Client: The target is the DinB-like domain-containing protein from Owenweeksia hongkongensis.

Target sequence: MIRSEYLSDLRHTAREIRNDVQKEFYFLESEDLRRRPAPDKWSIIEVFAHINIFQAFYIKEISKALEAAPDMDADETHISWLGKQFIKSMKPSEEGVIAMKMPTFAKADPIKRAKKGIVINEKVVFSDFISDIEEMEDLIIKSYDKDITAVKVPTFLPFVKITIADALGFNMAHVERHILQAKNILE

Starting minibinder: GLSPQDRAEMEAFAREIKKALVALLREQFPDVEDPVATYVSHAGDEDALDAFIAEHADDDDPDPEALEILRALHNLLQFAPGPNLQSFLSAP

Computed backbone of the complex, before any changes:
């Protein structure tokens, strides 16, 4: 696939998400942000707290991998088979397609974190989200002239690594899924 | 329809998941004589890992974080090559 087109699509997605969050969520009242739709369902602010844990991990690991990535003049990349499975796991199921199940580990699960006494600061969560999505946009920009298939990025799954190209796509798919989840809570 | 390259990647991934699962089972259940063989006896069950844990866990062992990793690795074995999961796990 064309590297510049792939990255431009991800960059557009990141900008759209940032604008949506600032417009639709940033000014909600605390009661609306903290209300769980059911005892076992995340509130809007808990969804954003979860995004921040996930995104902070991949920002760190992608940034490190980009420092090691070779320059590449050819405007080419691809998503690995494993990267496709990771990205598909964030999308709605298709009938007849076997999709990878991605677990929510306890350290990223807001309900389990709340049971351990971890308190969410709403202003900090939104500030961190905006900062993190902007950092992800910067990492996408830094990728335009790199071989983003040459260096592997650790994942939350021990011993499982994906390429920079895969990780960029996976992170944006994860953010998109959870933004849709947050929007559905508003409805 | 997997390409030859995609099939090779899938099979290599399944082998790495098996190695990780075997290593973690041995680490987390050192008092079980053959934790891999015991786990394999449950491999046809949707709840095989939970059944293994219920049979062999007495207290705070194994580590709760390790159990989450074991469950994730178990679920990833859906990509195991061959006719069934048990024969894949039993192979060297």
């Amino acid at each position: 696939m064309i590297r510049s087109e792939y990255l431009s699509d991800l960059r557009h997605t990141a900008r759209e998400i940032r604008n949506d969050v600032q417009k639709e969520f940033y000014f909600l009242e605390s009661e609306d942000l903290r209300r769980r739709p059911a005892p076992d369902k995340w509130s809007i602010i808990e969804v954003f707290a979860h995004i921040n844990i996930f995104q902070a991990f991949y920002i760190k690991e992608i940034s490190k991998a980009l420092e090691a990535a070779p320059d590449m003049d050819a405007d080419e990349t691809h998503i690995s088979w494993l990267g496709k499975q990771f990205i598909k796991s964030m999308k709605p199921s298709e009938e007849g397609v076997i999709a990878m199940k991605m677990p929510t580990f306890a350290k990223a699960d807001p309900i389990k974190r709340a049971k351990k006494g971890i308190v969410i600061n709403e202003k900090v969560v939104f500030s961190d989200f905006i900062s993190d999505i902007e950092e992800m946009e910067d990492l996408i920009i830094k990728s335009y002239d790199k071989d983003i298939t040459a260096v592997k990025v650790p994942t939350f799954l021990p011993f499982v690594k994906i390429t920079i190209a895969d990780a960029l796509g996976f992170n944006m798919a994860h953010v998109e899924r959870h933004i849709l989840q947050a929007k559905n809570i508003l409805e | 329809g997997l390409s030859p390259q995609d099939r090779a990647e899938m099979e290599a991934f399944a082998r790495e998941i098996k190695k990780a699962l075997v290593a973690l089972l041995r680490e987390q259940f050192p008092d079980v004589e053959d934790p891999v063989a015991t786990y394999v006896s449950h491999a046809g069950d949707e709840d095989a890992l939970d059944a293994f844990i219920a049979e062999h866990a007495d207290d705070d062992d194994p580590d709760p974080e390790a159990l989450e990793i074991l469950r994730a690795l178990h679920n990833l074995l859906q990509f195991a090559p061959g006719p069934n999961l048990q024969s894949f796990l039993s192979a060297p």

Consultant: All the structures and effects here come from computation, not experiment.

Client: Imagine the binder with methionine 10 to glutamine and glutamate 65 to aspartate. How does its affinity compare?

Consultant: It is predicted to be lower. In the binder's first helix, Gln10 still lies against the target's Trp81, as Met10 does, but a polar amide may suit that ring less well. In the fourth helix, position 65 trades a glancing contact with the target's Lys107 for one with Ala106. Either mutation could be responsible.

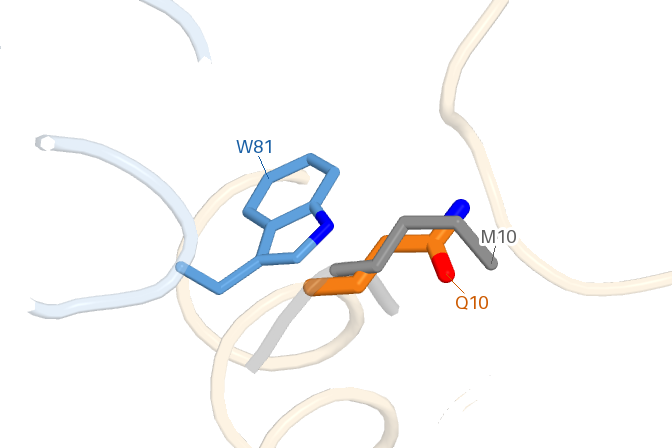
Methionine 10 to glutamine beside Trp81, with the old side chain gray, the new one orange and target residues blue. Only one of the repeated predictions is pictured each time, with dashes for its possible hydrogen bonds; the text follows the consensus of the predictions, so the two can differ.

Client: Is leucine 77 to isoleucine an upgrade?

Consultant: No, it is a predicted sideways move. Neither side chain holds a steady target contact from this fourth-helix position. The binder's Leu76 and Phe79 pick up the target's Leu157 and Ala99, respectively, with no clear benefit. We keep the starting design.

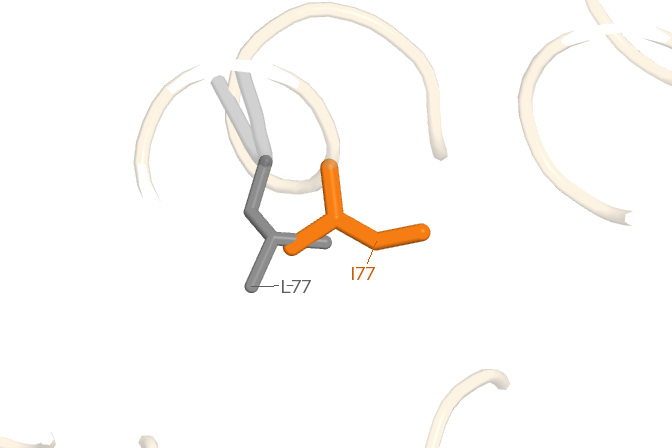
Leucine 77 to isoleucine, with no target residue near enough to draw.

Client: Does glutamine 78 to arginine compromise binding?

Consultant: Yes, in the predictions it does. The binder's Gln78 skims the target from Ile98 to Lys101, while arginine only grazes Ile98. A positive charge near the target's Lys101 may be unwelcome, but such light contacts explain little, especially as the binder's Leu76 and Phe79 gain packing.

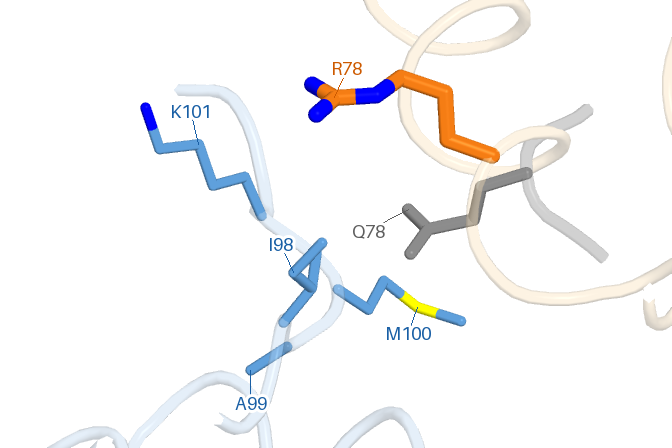
Glutamine 78 to arginine near the target's Ile98, Ala99, Met100 and Lys101.

Client: Do methionine 10 to tyrosine and glutamine 78 to valine improve recognition of the target?

Consultant: No, predicted recognition worsens sharply. The complex has no reliable arrangement, so I can't describe new contacts. A rigid ring may fit poorly where flexible Met10 meets the target's Trp81, though the valine could also contribute.

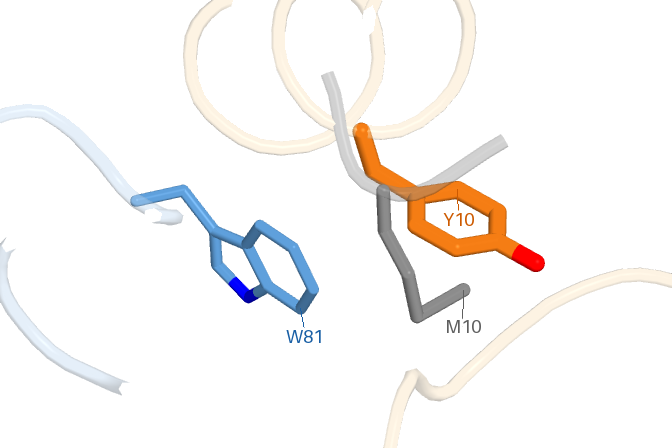
Methionine 10 to tyrosine, shown with the target's Trp81.

Client: Do glutamate 9 to aspartate, glutamate 65 to lysine and leucine 76 to phenylalanine reduce affinity?

Consultant: Yes, computed affinity falls steeply, and the binder's placement becomes uncertain. Its original Glu9 hydrogen-bonds to the backbone of the target's Trp81, which a shorter aspartate might not reach. Lys65 could repel the target's Lys107, and Phe76 could crowd the spot where leucine meets the target's Met100. These possibilities can't be separated.

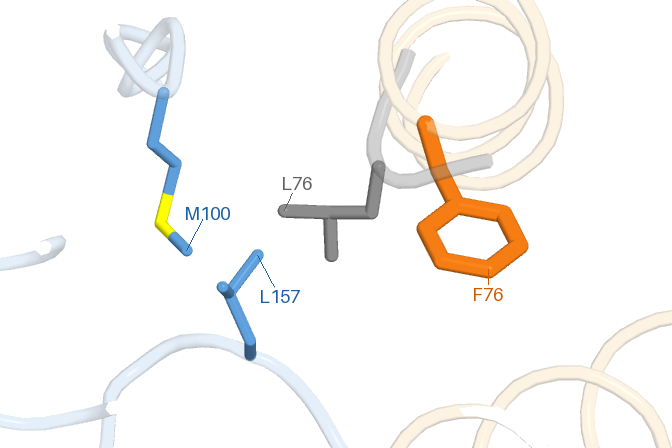
Leucine 76 to phenylalanine near the target's Met100 and Leu157, with the mutant overlaid on the earlier design's pose.

Client: Where does a mutant with phenylalanine 13 to valine and glutamine 78 to tryptophan land?

Consultant: Below the best design so far in the predictions, with no dependable pose. The binder's Phe13 spans a hydrophobic patch made of the target's Trp81, Leu82 and Val160. Valine is probably too small to cover it, although bulky Trp78 may share the blame.

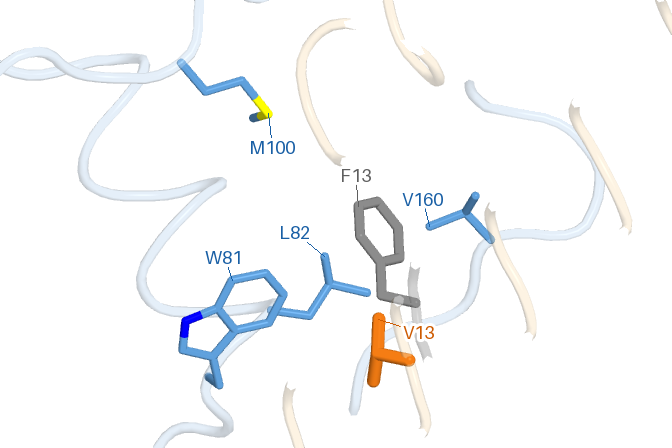
Phenylalanine 13 to valine, shown with the target's Trp81, Leu82, Met100 and Val160.

Client: Suppose we combine aspartate 6 to glutamate, phenylalanine 13 to tryptophan and phenylalanine 79 to leucine. How does affinity compare?

Consultant: It is expected to be lower. The binder's position 6 exchanges packing on the target's Trp81 for a salt bridge with Lys84. Trp13 keeps the target's Trp81 and Leu82 but loses Val160, while Leu79 keeps Trp81 and Met100 and adds Ile98 and Ala99.

Despite some gains elsewhere, the binder's Glu9 loses its backbone hydrogen bond, and its Glu68 lets go of the target's Phe105 and Lys112. The new side chains may seat both helices differently.

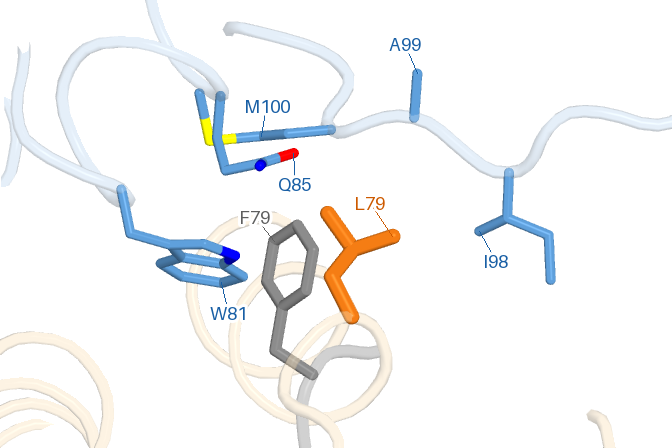
Phenylalanine 79 to leucine among the target's Trp81, Gln85, Ile98, Ala99 and Met100.

Client: Is methionine 10 to phenylalanine with phenylalanine 79 to methionine an upgrade?

Consultant: No, it is a large predicted downgrade, and the pose is unreliable. Both original residues rest on the target's Trp81. Swapping them preserves the composition, which suggests that shape at each position matters beyond hydrophobicity.

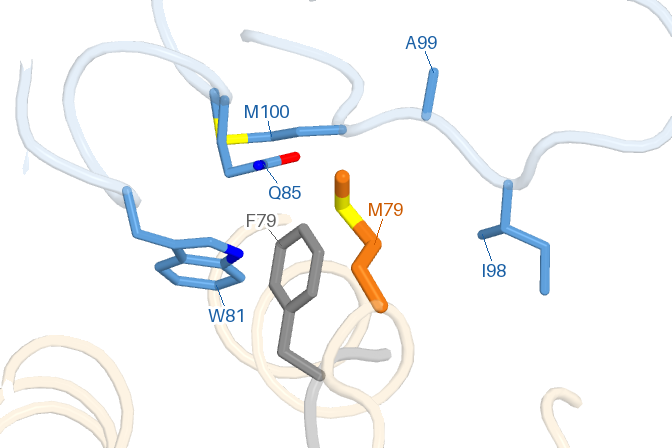
Phenylalanine 79 to methionine, shown with the target's Trp81, Gln85, Ile98, Ala99 and Met100.

Client: Do methionine 10 to leucine, isoleucine 69 to leucine and leucine 76 to arginine compromise binding?

Consultant: Yes, severely in the predictions, with no trustworthy docking arrangement. The original residues touch the target's Trp81, Pro158 and Met100, respectively. Putting charged arginine against hydrophobic Met100 looks costly, but the new leucines also reshape existing contacts.

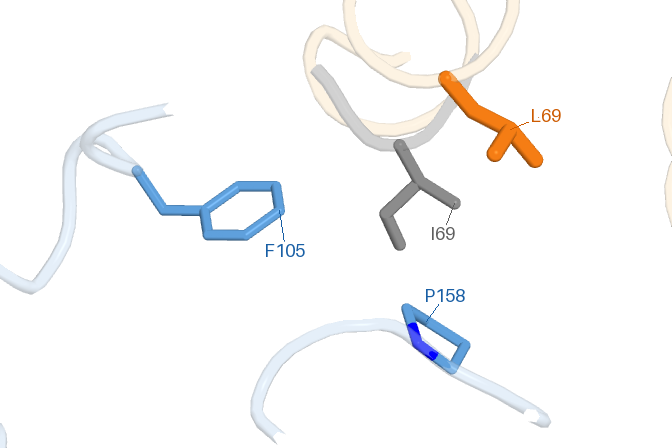
Isoleucine 69 to leucine near the target's Phe105 and Pro158, with the mutant overlaid on the earlier design's pose.

Client: Do leucine 24 to tryptophan, leucine 73 to histidine and proline 81 to leucine improve recognition?

Consultant: Yes, predicted recognition improves. None of the original residues touches the target steadily. Now Trp24, in the first helix, reaches the target's Phe159. His73, in the fourth, nestles against Leu157, Pro158 and Phe159 of the same loop and hydrogen-bonds to the Pro158 backbone. Histidine can offer both a flat face and a hydrogen-bond donor there.

The binder's Leu81 has no steady contact, though removing proline might help its helix. Credit belongs to the set, which carries forward as the best design so far.

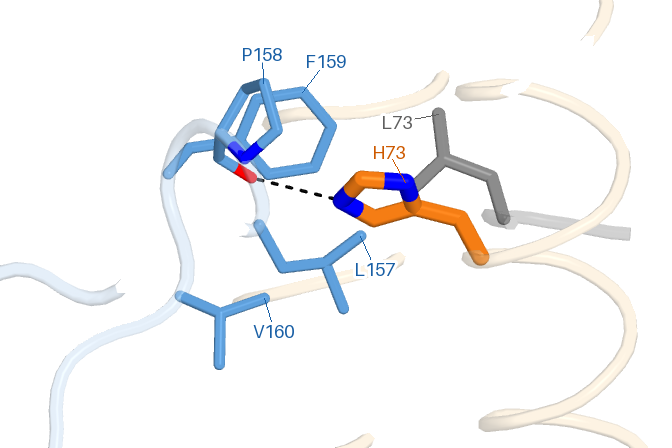
Leucine 73 to histidine beside the target's Leu157, Pro158, Phe159 and Val160.

Client: Does aspartate 6 to asparagine reduce affinity?

Consultant: Yes, modelled affinity decreases. In the best design so far, Asp6 touches the target's Trp81 and forms a salt bridge with Lys84. Asparagine keeps the packing but loses the bridge, and the binder's Gln5 loses its hydrogen bond to the target's His78. Since the side chains are similar in size, the charge probably matters.

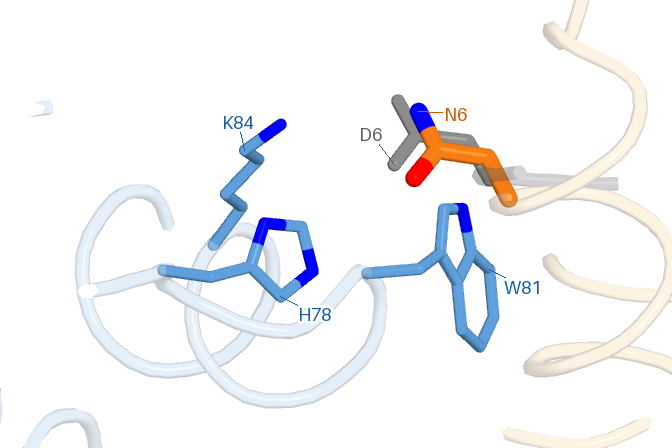
Aspartate 6 to asparagine near the target's His78, Trp81 and Lys84.

Client: Where does the alanine 66 to proline mutant land?

Consultant: Above the best design so far in the predictions, so it carries forward. Neither residue contacts the target steadily, but proline may stiffen the start of the fourth helix and shift its neighbors. The binder's Asp63 takes over from Glu68 in the salt bridge with the target's Lys112, and Ile69 gains the target's Phe159. The binder's His73 does lose its hydrogen bond to Pro158.

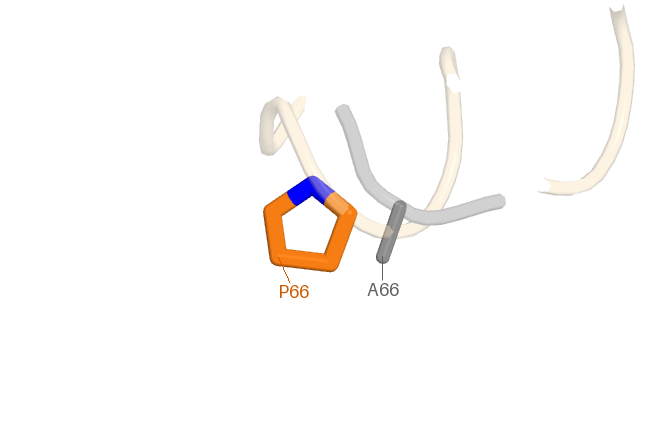
Alanine 66 to proline, with no target residue within drawing range.

Client: Picture a version with valine 36 to threonine and asparagine 84 to tyrosine. How does its affinity compare?

Consultant: It is predicted to be higher, and both mutations are kept. These positions, in the binder's second and fifth helices, have no steady target contact before or after, so the effect appears indirect.

The binder's His73 now hydrogen-bonds to the backbone of the target's Pro158 instead of Phe159. Its Asn75 bonds to the target's Lys101 backbone, and Leu76 reaches the target's Phe86, while Ile17 and Ile69 each lose some packing. The contacts don't reveal which mutation drives this.

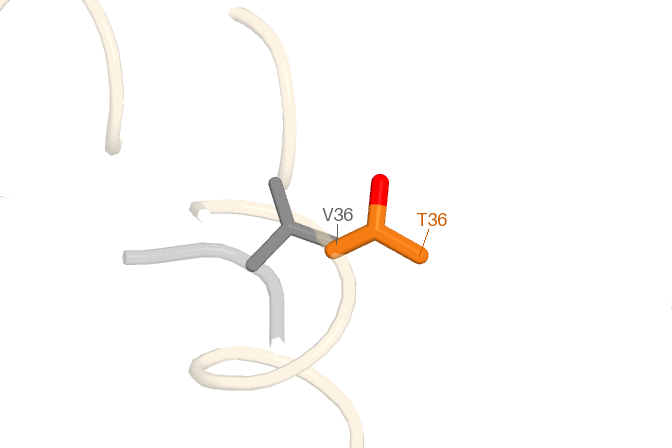
Valine 36 to threonine, with the old binder overlaid on the new pose and no target residue close enough to draw.

Client: Is methionine 10 to arginine with phenylalanine 79 to leucine an upgrade?

Consultant: No, the predictions show a major downgrade. Arg10 still touches the target's Trp81 but brings charge to a hydrophobic contact. The binder's Phe79 by now lies against the target's Gln85, Lys88, Ser89 and Met100; leucine retains only Met100 and adds Trp81. The binder's Asp63 and Glu65 also lose their salt bridges to Lys112 and Lys107, so the disruption extends well beyond the mutations.

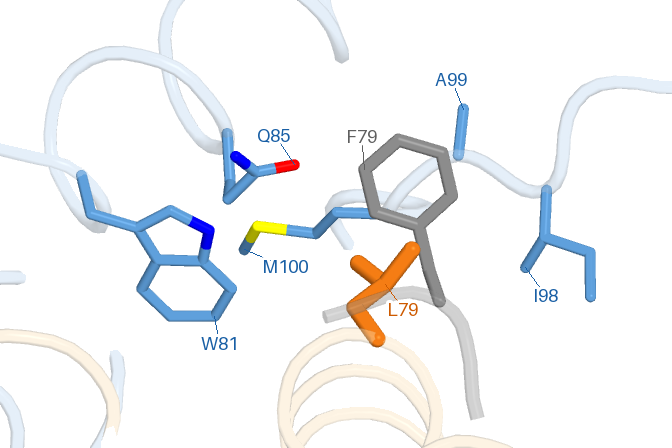
Phenylalanine 79 to leucine near the target's Trp81, Gln85, Ile98, Ala99 and Met100, with the old binder overlaid on the new pose.

Client: Do aspartate 50 to asparagine, aspartate 59 to glutamate and serine 90 to lysine compromise binding?

Consultant: No, predicted binding is about the same. They sit in the binder's third helix, a loop and its fifth helix, all without steady target contact. Its Glu9 loses a hydrogen bond to the target's His78 at little apparent cost. These mutations are not kept.

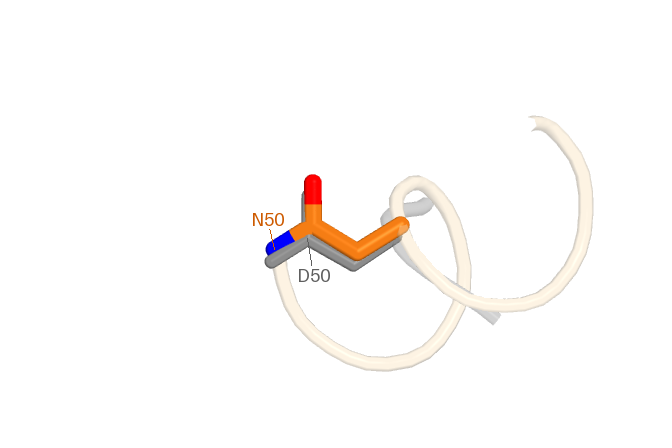
Aspartate 50 to asparagine, with no target residue near enough to show.

Client: Do isoleucine 17 to lysine, alanine 43 to methionine and phenylalanine 79 to histidine improve recognition?

Consultant: No, computed recognition worsens. Lys17 keeps isoleucine's contact with the target's Phe159 and adds a hydrogen bond to its backbone. His79 keeps phenylalanine's partners and bonds to the target's Gln85 backbone. Position 43 stays clear of the target, while the binder's His73 loses packing on Pro158. The new bonds may not repay the cost of shielding polar groups from water.

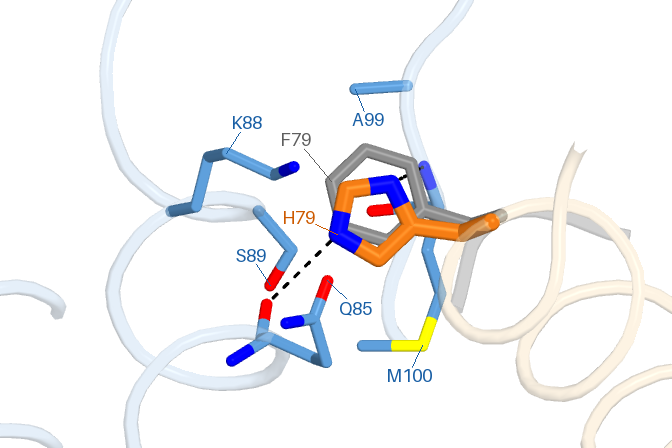
Phenylalanine 79 to histidine among the target's Gln85, Lys88, Ser89, Ala99 and Met100.

Client: Which design is best overall?

Consultant: The one carrying Trp24, Thr36, Pro66, His73, Leu81 and Tyr84. It is predicted to bind far better than the starting design, with a confidently modelled interface.

Its sequence: GLSPQDRAEMEAFAREIKKALVAWLREQFPDVEDPTATYVSHAGDEDALDAFIAEHADDDDPDPEPLEILRAHHNLLQFALGPYLQSFLSAP

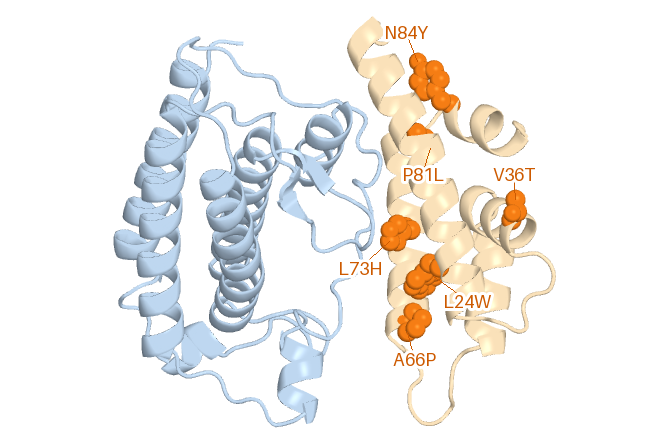
The final complex, with the target pale blue, the binder pale orange and side chains that differ from the start as orange spheres.

Client: What does this target want from a binder?

Consultant: The predictions favor hydrophobic coverage of the target's Trp81 and its loop from Leu157 to Val160. The binder's Met10 and Phe13 cover Trp81, joined by Leu81 in the final design. Its Ile17, Ala20, Leu21 and Trp24 gather around Phe159, while Ile69, His73 and Leu76 meet the rest of that loop, with histidine bonding to the backbone. The binder's Phe79 supplies a nonpolar ring against the target's Met100 and neighboring helix.

Around these, the predictions favor acidic binder residues at 6, 63 and 65, facing the target's Lys84, Lys112 and Lys107, plus Glu9, Glu68 and Asn75 for backbone hydrogen bonds. Pro66 appears to help indirectly, as does the pairing of Thr36 and Tyr84.

They argue against neutralizing the binder's Asp6 or putting arginine at 78. Every mutant replacing Met10, Phe13, Leu76 or Phe79 also fares worse, though always alongside other mutations. Treat those positions cautiously, and avoid trading hydrophobic packing for charged or polar side chains just to gain a hydrogen bond.